# Minibinder mutations against the Clp R domain of ClpB

The target is the Clp R domain of the chaperone ClpB from Enterococcus faecalis.

Target sequence: IEKMTTTLQEAIAEAQKVAVTRQHQEIDIAHLWKIFLQPNHFGRNFYTDAGLDVDAFEREVDNALDEYPSVAGGNVQYGQNLSQNLFHLLQEADSLREEFQDEFLSTEIVLLALMKLKNYRLTKYLMQQGITEKELRKNIEEMRGG

Starting binder, the first baseline: MKEEEYKELLEKIEKLPKRLRKVDLELAEQAGFKNANKEEFELLKKYAKKIEKAETQEEVTLLQVAFIIELSRIRRRRKRAKKKQ

Co-folded model of the target and the binder:
Amino acid sequence: IEKMTTTLQEAIAEAQKVAVTRQHQEIDIAHLWKIFLQPNHFGRNFYTDAGLDVDAFEREVDNALDEYPSVAGGNVQYGQNLSQNLFHLLQEADSLREEFQDEFLSTEIVLLALMKLKNYRLTKYLMQQGITEKELRKNIEEMRGG
Amino acid sequence: MKEEEYKELLEKIEKLPKRLRKVDLELAEQAGFKNANKEEFELLKKYAKKIEKAETQEEVTLLQVAFIIELSRIRRRRKRAKKKQ
Repeated sequence: IEKMTTTLQEAIAEAQKVAVTRQHQEIDIAHLWKIFLQPNHFGRNFYTDAGLDVDAFEREVDNALDEYPSVAGGNVQYGQNLSQNLFHLLQEADSLREEFQDEFLSTEIVLLALMKLKNYRLTKYLMQQGITEKELRKNIEEMRGG
Repeated sequence: MKEEEYKELLEKIEKLPKRLRKVDLELAEQAGFKNANKEEFELLKKYAKKIEKAETQEEVTLLQVAFIIELSRIRRRRKRAKKKQ
């Protein structure tokens, strides 16, 4: 818990609630990105600054969530497990945290880490829209320089 | 990981409340713990204890993420050590 900024902890907790509400057993990257793209969340500004049509991206995230299997049943437990993709994302994110020499894993580093998962649906979408890891990294460095 | 250590892990997991037992087993499987070393196994035991004490699913989820972060650090350190050999 103390390995992450408070903002990231809150986003993960809210992503778990999205999985519960949608009757998904796993918390996936898409659940977390749904939170990052909420109105007034840092993630919307982050992608807008990179030139992305964020409303269109949010629709792509919603489509991914709609395709995730919902499971009905009185004894089904929702939002209890992390998906394999989210596991891998967090590994990449902590590697980037170490590279940036950050003490805590932050939201912007997790956002950057998505670009390392080149076969993931949302990563492919971003790359198709012209978003690159190099540009996002530059934007993070500029944001931190001031 | 030695067979005795893995069997001990399974026994500890079976003693957890039913809702937490599945979470710990799936986390170990996702992490690939059949090939885990002693340090990784001790990390899983540490987080299994914390998850057992957790009062909300939100806290369980945050503990799972913290486990993945620490596991990632152990594995990167070992990978760097292998490269130097």

All structures and binding changes here are computed predictions, not measurements.

1. Binder Q64 touches target Q80 and L82, E70 touches target K3, and R73 and R76 form salt bridges with target D94. Does binding get better or worse with Q64I, E70S, R73D and R76N? Most likely neither: predicted binding is similar, so the baseline stays. D73 pairs with target R97, and N76 hydrogen-bonds to target S95 and E98, suggesting that this patch of mixed charge accepts different polar partners.

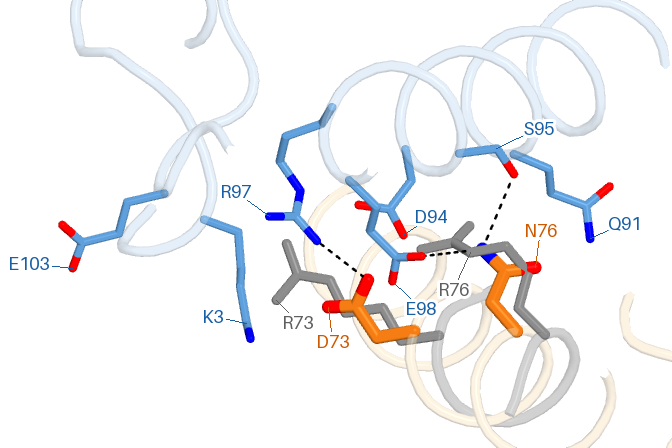
R76N and R73D near target D94, S95, R97 and E98, with old side chains gray, new ones orange and target residues blue. These views use one predicted model apiece and draw its polar contacts as dashes; only those that persist from model to model count as bonds in the text.

2. Binder Q30 touches target L82 and F87, T61 meets target Q16 and I27, L63 grazes target I1, and R73 pairs with target D94. What do Q30L, T61F, L63M and R73F do to the interaction? Nothing notable is predicted, and the baseline holds. F61 also reaches target I12, L82 and L86, perhaps offsetting the hydrogen bond lost at binder position 30 and the salt bridge lost at 73.

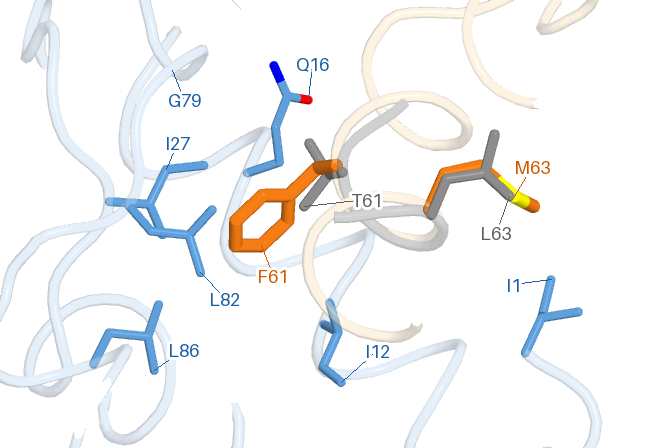
T61F and L63M near target I1, I12, I27 and L82.

3. Binder V23 rests on target Q80, and T61 on target Q16 and I27. Is it true that the V23W, T61V mutant binds more poorly than the baseline? No, predicted binding is comparable, and neither mutation is kept. W23 has no stable target contact while V61 retains target I27, so the lost packing against glutamine may matter little.

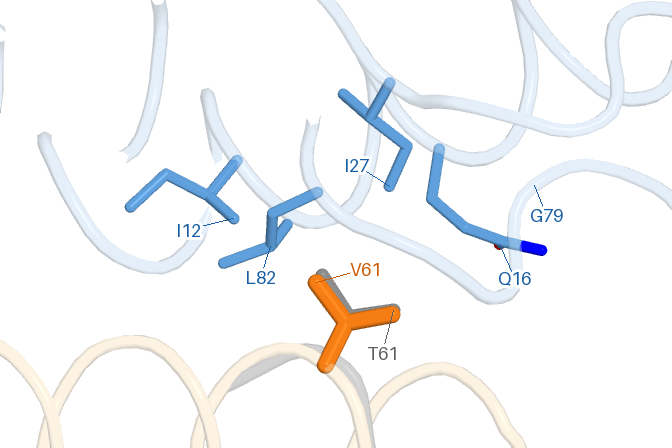
T61V near target Q16 and I27.

4. Binder A31 touches target F87, which L71 only grazes, and V65 sits against target M4, I12 and L90. What happens to binding with A31W, V65M and L71M? It is predicted to go down, and the mutant is dropped. W31 meets target Q91, M65 adds target L82 and L86, and binder Q30 loses its hold on target L82 and F87. The added bulk may displace helix 2, though no mutation is tested alone.

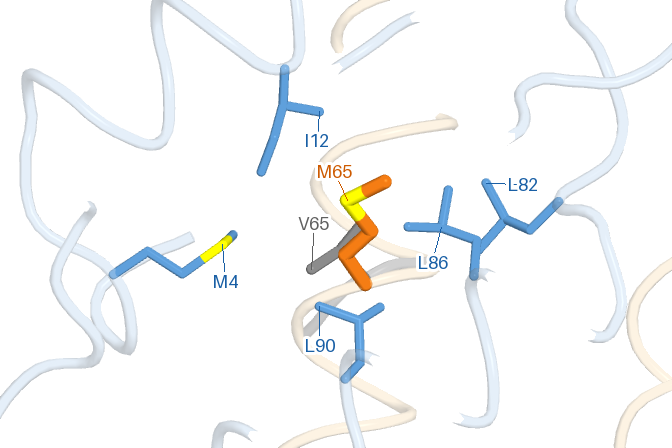
V65M near target M4, I12, L82, L86 and L90.

5. Binder E26 and Q30 hydrogen-bond to target N81 and the L82 backbone respectively, E70 touches target K3, and R76 pairs with target D94 and E98. Is binding better or worse with E26T, Q30E, E70Q and R76T? Worse, by prediction, so the baseline stays. T26 scarcely reaches target N81, E30 lies on target Q84 and F87, and T76 merely touches target E98. Losing those hydrogen bonds and salt bridges together may be the cost.

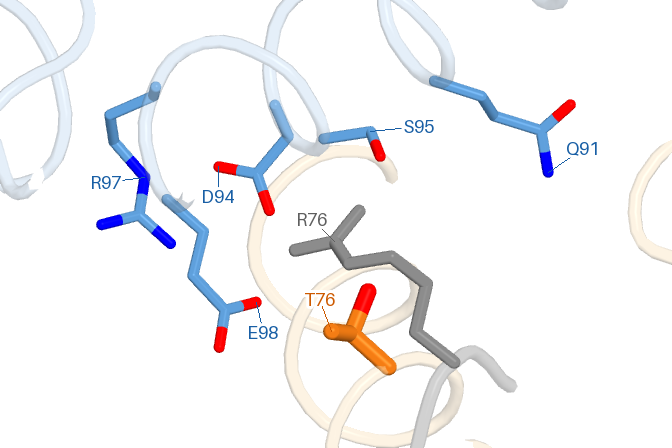
R76T near target D94, S95 and E98.

6. Binder V23 and E26 touch target Q80 and N81 respectively, and I69 lies against target K3, M4, D94 and L105. What do V23I, E26K and I69L do to the interaction? They are predicted to tighten it slightly, and this mutant becomes the baseline. I23 keeps target Q80, L69 shifts toward target L90, and K26 forms a salt bridge with target E26. That charge pairing is a plausible but unproven cause.

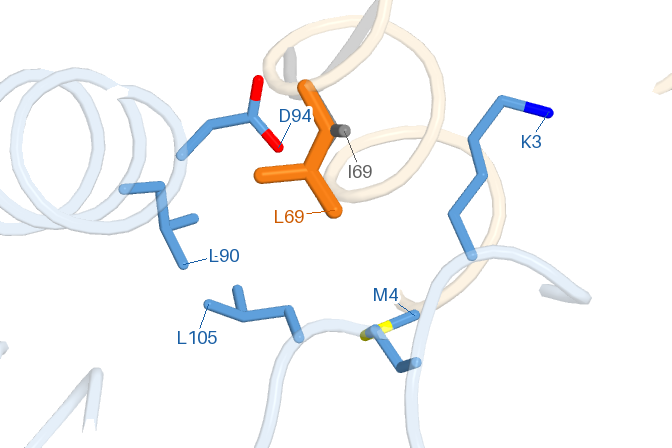
I69L near target M4, L90, D94 and L105.

7. Binder N35, in a loop, has no lasting target contact, while L69 touches target L90, D94 and L105. Do N35D and L69I weaken binding? No, it is predicted to be comparable, and the baseline stands. I69 regains target K3 and M4 in place of L90, so either aliphatic shape seems to fit.

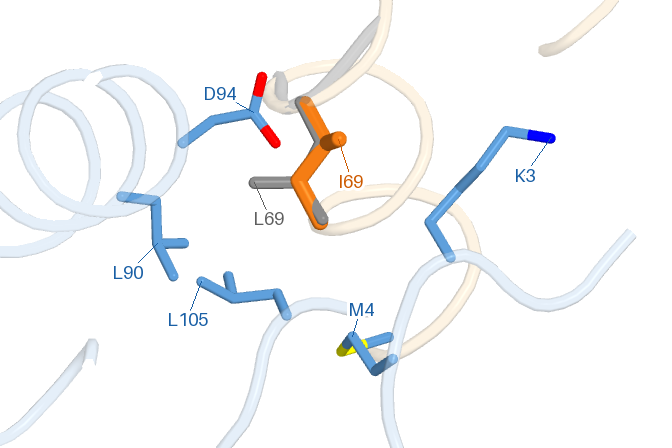
L69I near target K3, M4, L90 and L105.

8. Binder loop residues F33 and N35, I51 in helix 3 and I74 in helix 4 all lack stable target contacts. What happens to binding with F33M, N35D, I51M and I74V? It is predicted to go up, and all four join the baseline. The new residues also stay off the target, while binder L27 gains target F87 and binder Q57 loses hydrogen bonds to the target backbone. The contacts do not explain the gain; the binder's own packing may have adjusted.

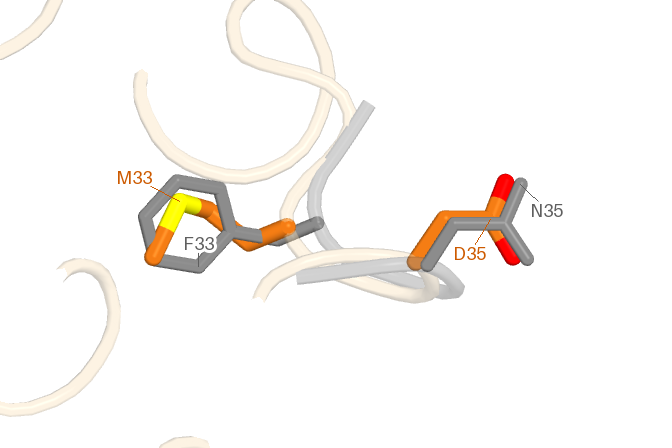
F33M and N35D, with no target residue near enough to show.

9. Binder R19 grazes target Q77 and Q80, Q57 touches target Q16 and Q80, E58 meets target A13, and R73 pairs with target D94. Does binding improve or worsen with R19Y, Q57H, E58N and R73K? Neither, by prediction, so none is kept. The Y19 backbone hydrogen-bonds to target Q77, H57 and N58 make only faint contact, and K73 lacks the salt bridge. Gains elsewhere, including a bond from binder T61 to target Q16, may compensate.

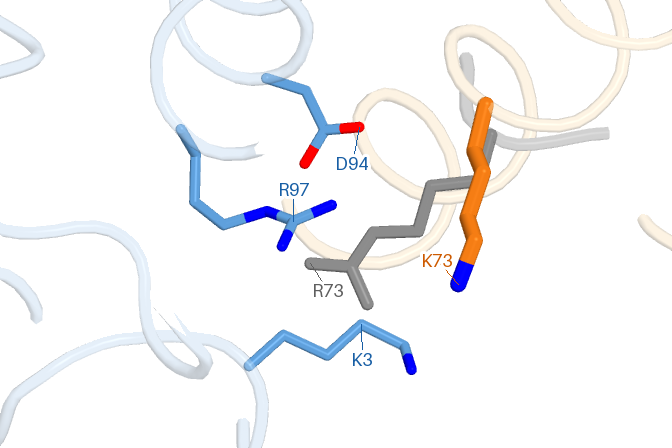
R73K near target K3, D94 and R97.

10. Binder K12 and K15 in helix 1 and K18 in helix 2 have no firm target contact. What do K12E, K15E and K18E do to the interaction? It is predicted to hold, and the baseline is unchanged. The glutamates do not engage the target either, which probably explains why reversing these charges is tolerated.

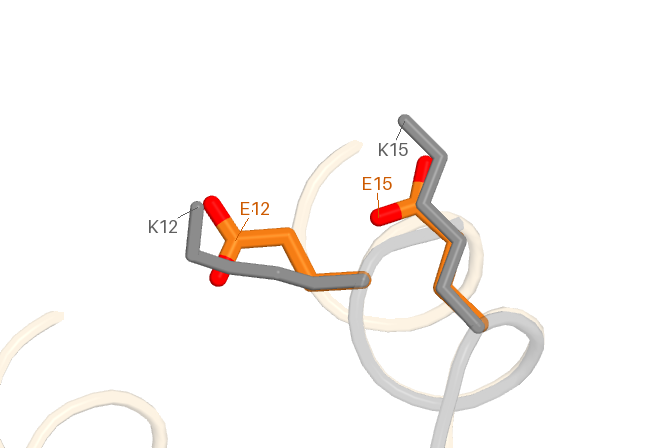
K12E and K15E, with no target residue in drawing range.

11. Neither binder K15 nor A48, in helix 3, consistently touches the target. Is it true that the K15E, A48L mutant binds more poorly? No, it is predicted to bind slightly more strongly and becomes the baseline. Both positions remain off the interface, but the backbone of binder I23 gains a hydrogen bond to target N81 as binder L27 leaves target F87. Any benefit is presumably indirect.

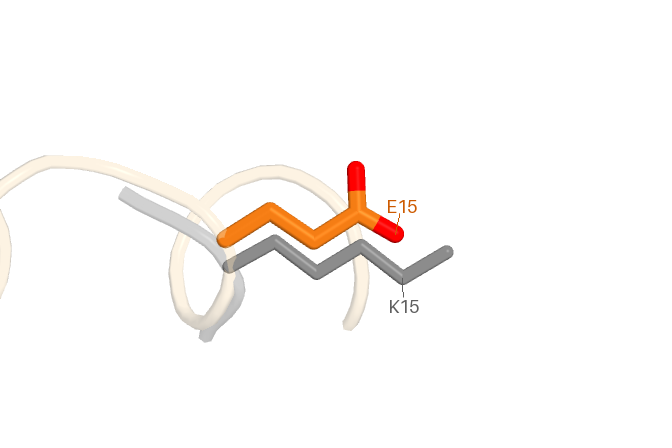
K15E, with no target residue near enough to show.

12. Binder S72 touches target Q91, and R76 forms salt bridges with target D94 and E98. What happens to binding with S72Q and R76Q? It is expected to stay put, and the baseline remains. Q76 makes little contact, while Q72 meets target Q91 and D94 and hydrogen-bonds to target S95. Either Q72 compensates or the salt bridges may be worth little.

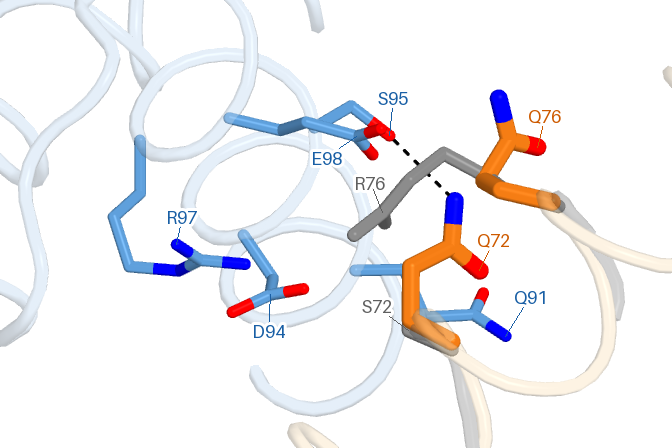
R76Q and S72Q near target Q91, D94, S95 and E98.

13. Binder A66 grazes target I1, I68 lies on target F87 and L90, L69 meets target M4, L90, D94 and L105, and R76 pairs with target D94 and E98. Is binding better or worse with A66M, I68N, L69F and R76Q? Far worse, by prediction, and the mutant is dropped. M66 touches target K3, N68 hydrogen-bonds to target Q91 and the F87 backbone, F69 loses target D94, and Q76 bonds to target S95. Since mutant 12 tolerates R76Q, likelier causes are a polar N68 on a hydrophobic surface or crowding by F69.

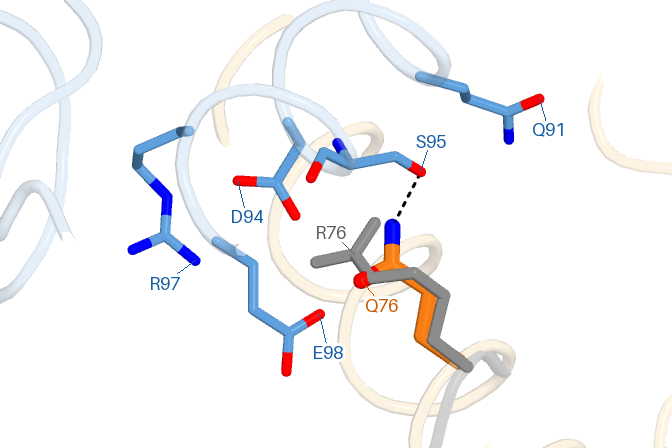
R76Q near target D94, S95 and E98.

14. Binder V65 and L69 both touch target M4 and L90, and V65 also reaches target I12. What do V65A and L69I do to the interaction? Nothing notable is predicted, so neither is kept. A65 retains only target M4, and I69 again trades target L90 for K3. Position 65 apparently tolerates a smaller nonpolar side chain.

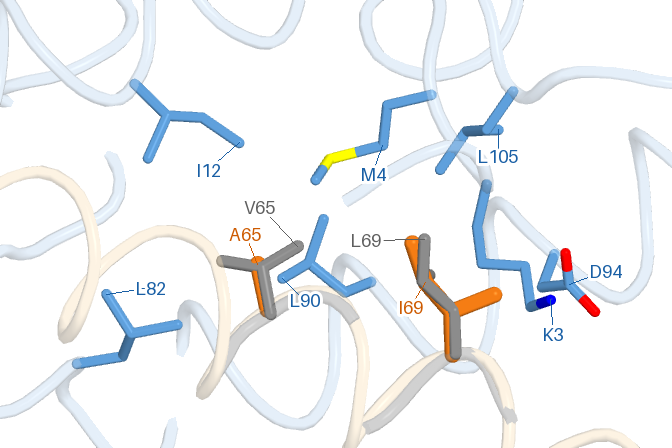
L69I and V65A near target K3, M4, I12 and L90.

15. Binder D24 has no stable target contact, Q30 touches target L82, Q84 and F87, and R73 and R80 pair with target D94 and E98 respectively. Do D24Y, Q30R, R73E and R80K weaken binding? Yes, that is the prediction, and the baseline stays. Y24 remains off the target, R30 adds a salt bridge to target E26, and K80 keeps its pairing. E73 pairs with target K3 but sits near the like-charged D94. Mutant 1 tolerates an acid at 73, however, so the contacts give no clear cause.

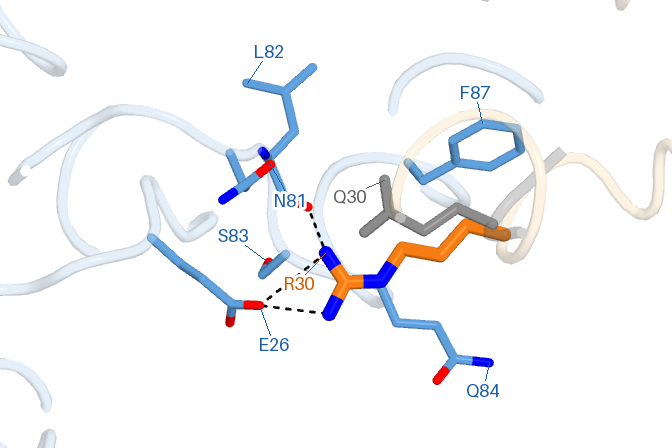
Q30R near target E26, L82, Q84 and F87.

16. Binder Q57 rests on target Q16 and Q80, and L69 on target M4, L90, D94 and L105. What happens to binding with Q57H and L69H? It is predicted to go down, and neither is kept. H57 hydrogen-bonds to target Q16 and Q80, while H69 bonds to the backbone of target L90 but loses L105. As mutant 9 tolerates Q57H, the likelier cause is a polar ring in the mostly hydrophobic site around binder position 69.

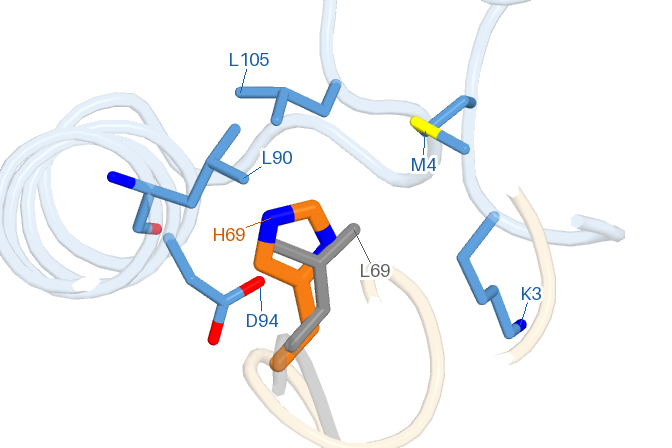
L69H near target M4, L90, D94 and L105.

The best design is mutant 11, predicted to bind far better than the start through a confidently modelled interface. It carries K15E, V23I, E26K, F33M, N35D, A48L, I51M, I69L and I74V.

Final binder: MKEEEYKELLEKIEELPKRLRKIDLKLAEQAGMKDANKEEFELLKKYLKKMEKAETQEEVTLLQVAFILELSRVRRRRKRAKKKQ

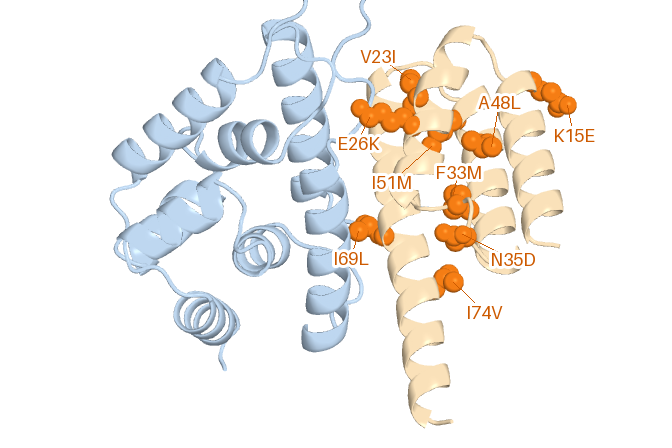
The final complex, with the target pale blue, the binder pale orange and side chains that differ from the start as orange spheres.

The predictions favor a binder whose helix 4 lays aliphatic side chains at 62, 65, 68 and 69 across target M4, I12, F87, L90 and L105. Isoleucine suits 68, leucine or isoleucine suits 69, and valine or alanine suits 65. On helix 2, they favor I23 against target Q80, K26 paired with target E26, Q30 bonded to the backbone of target L82, and a small A31 beside target F87. Binder arginines 73, 76 and 80 meet the acidic patch of target D94 and E98, though 73 and 76 accept several replacements. Changes away from the interface can also help, as with the group at binder positions 33, 35, 51 and 74.

The predictions argue against polar side chains at binder positions 68 and 69, rings at 69, added bulk at 31 and 65 together, and possibly a charge at 30. Each caution rests on mutants with several mutations, so none is established alone.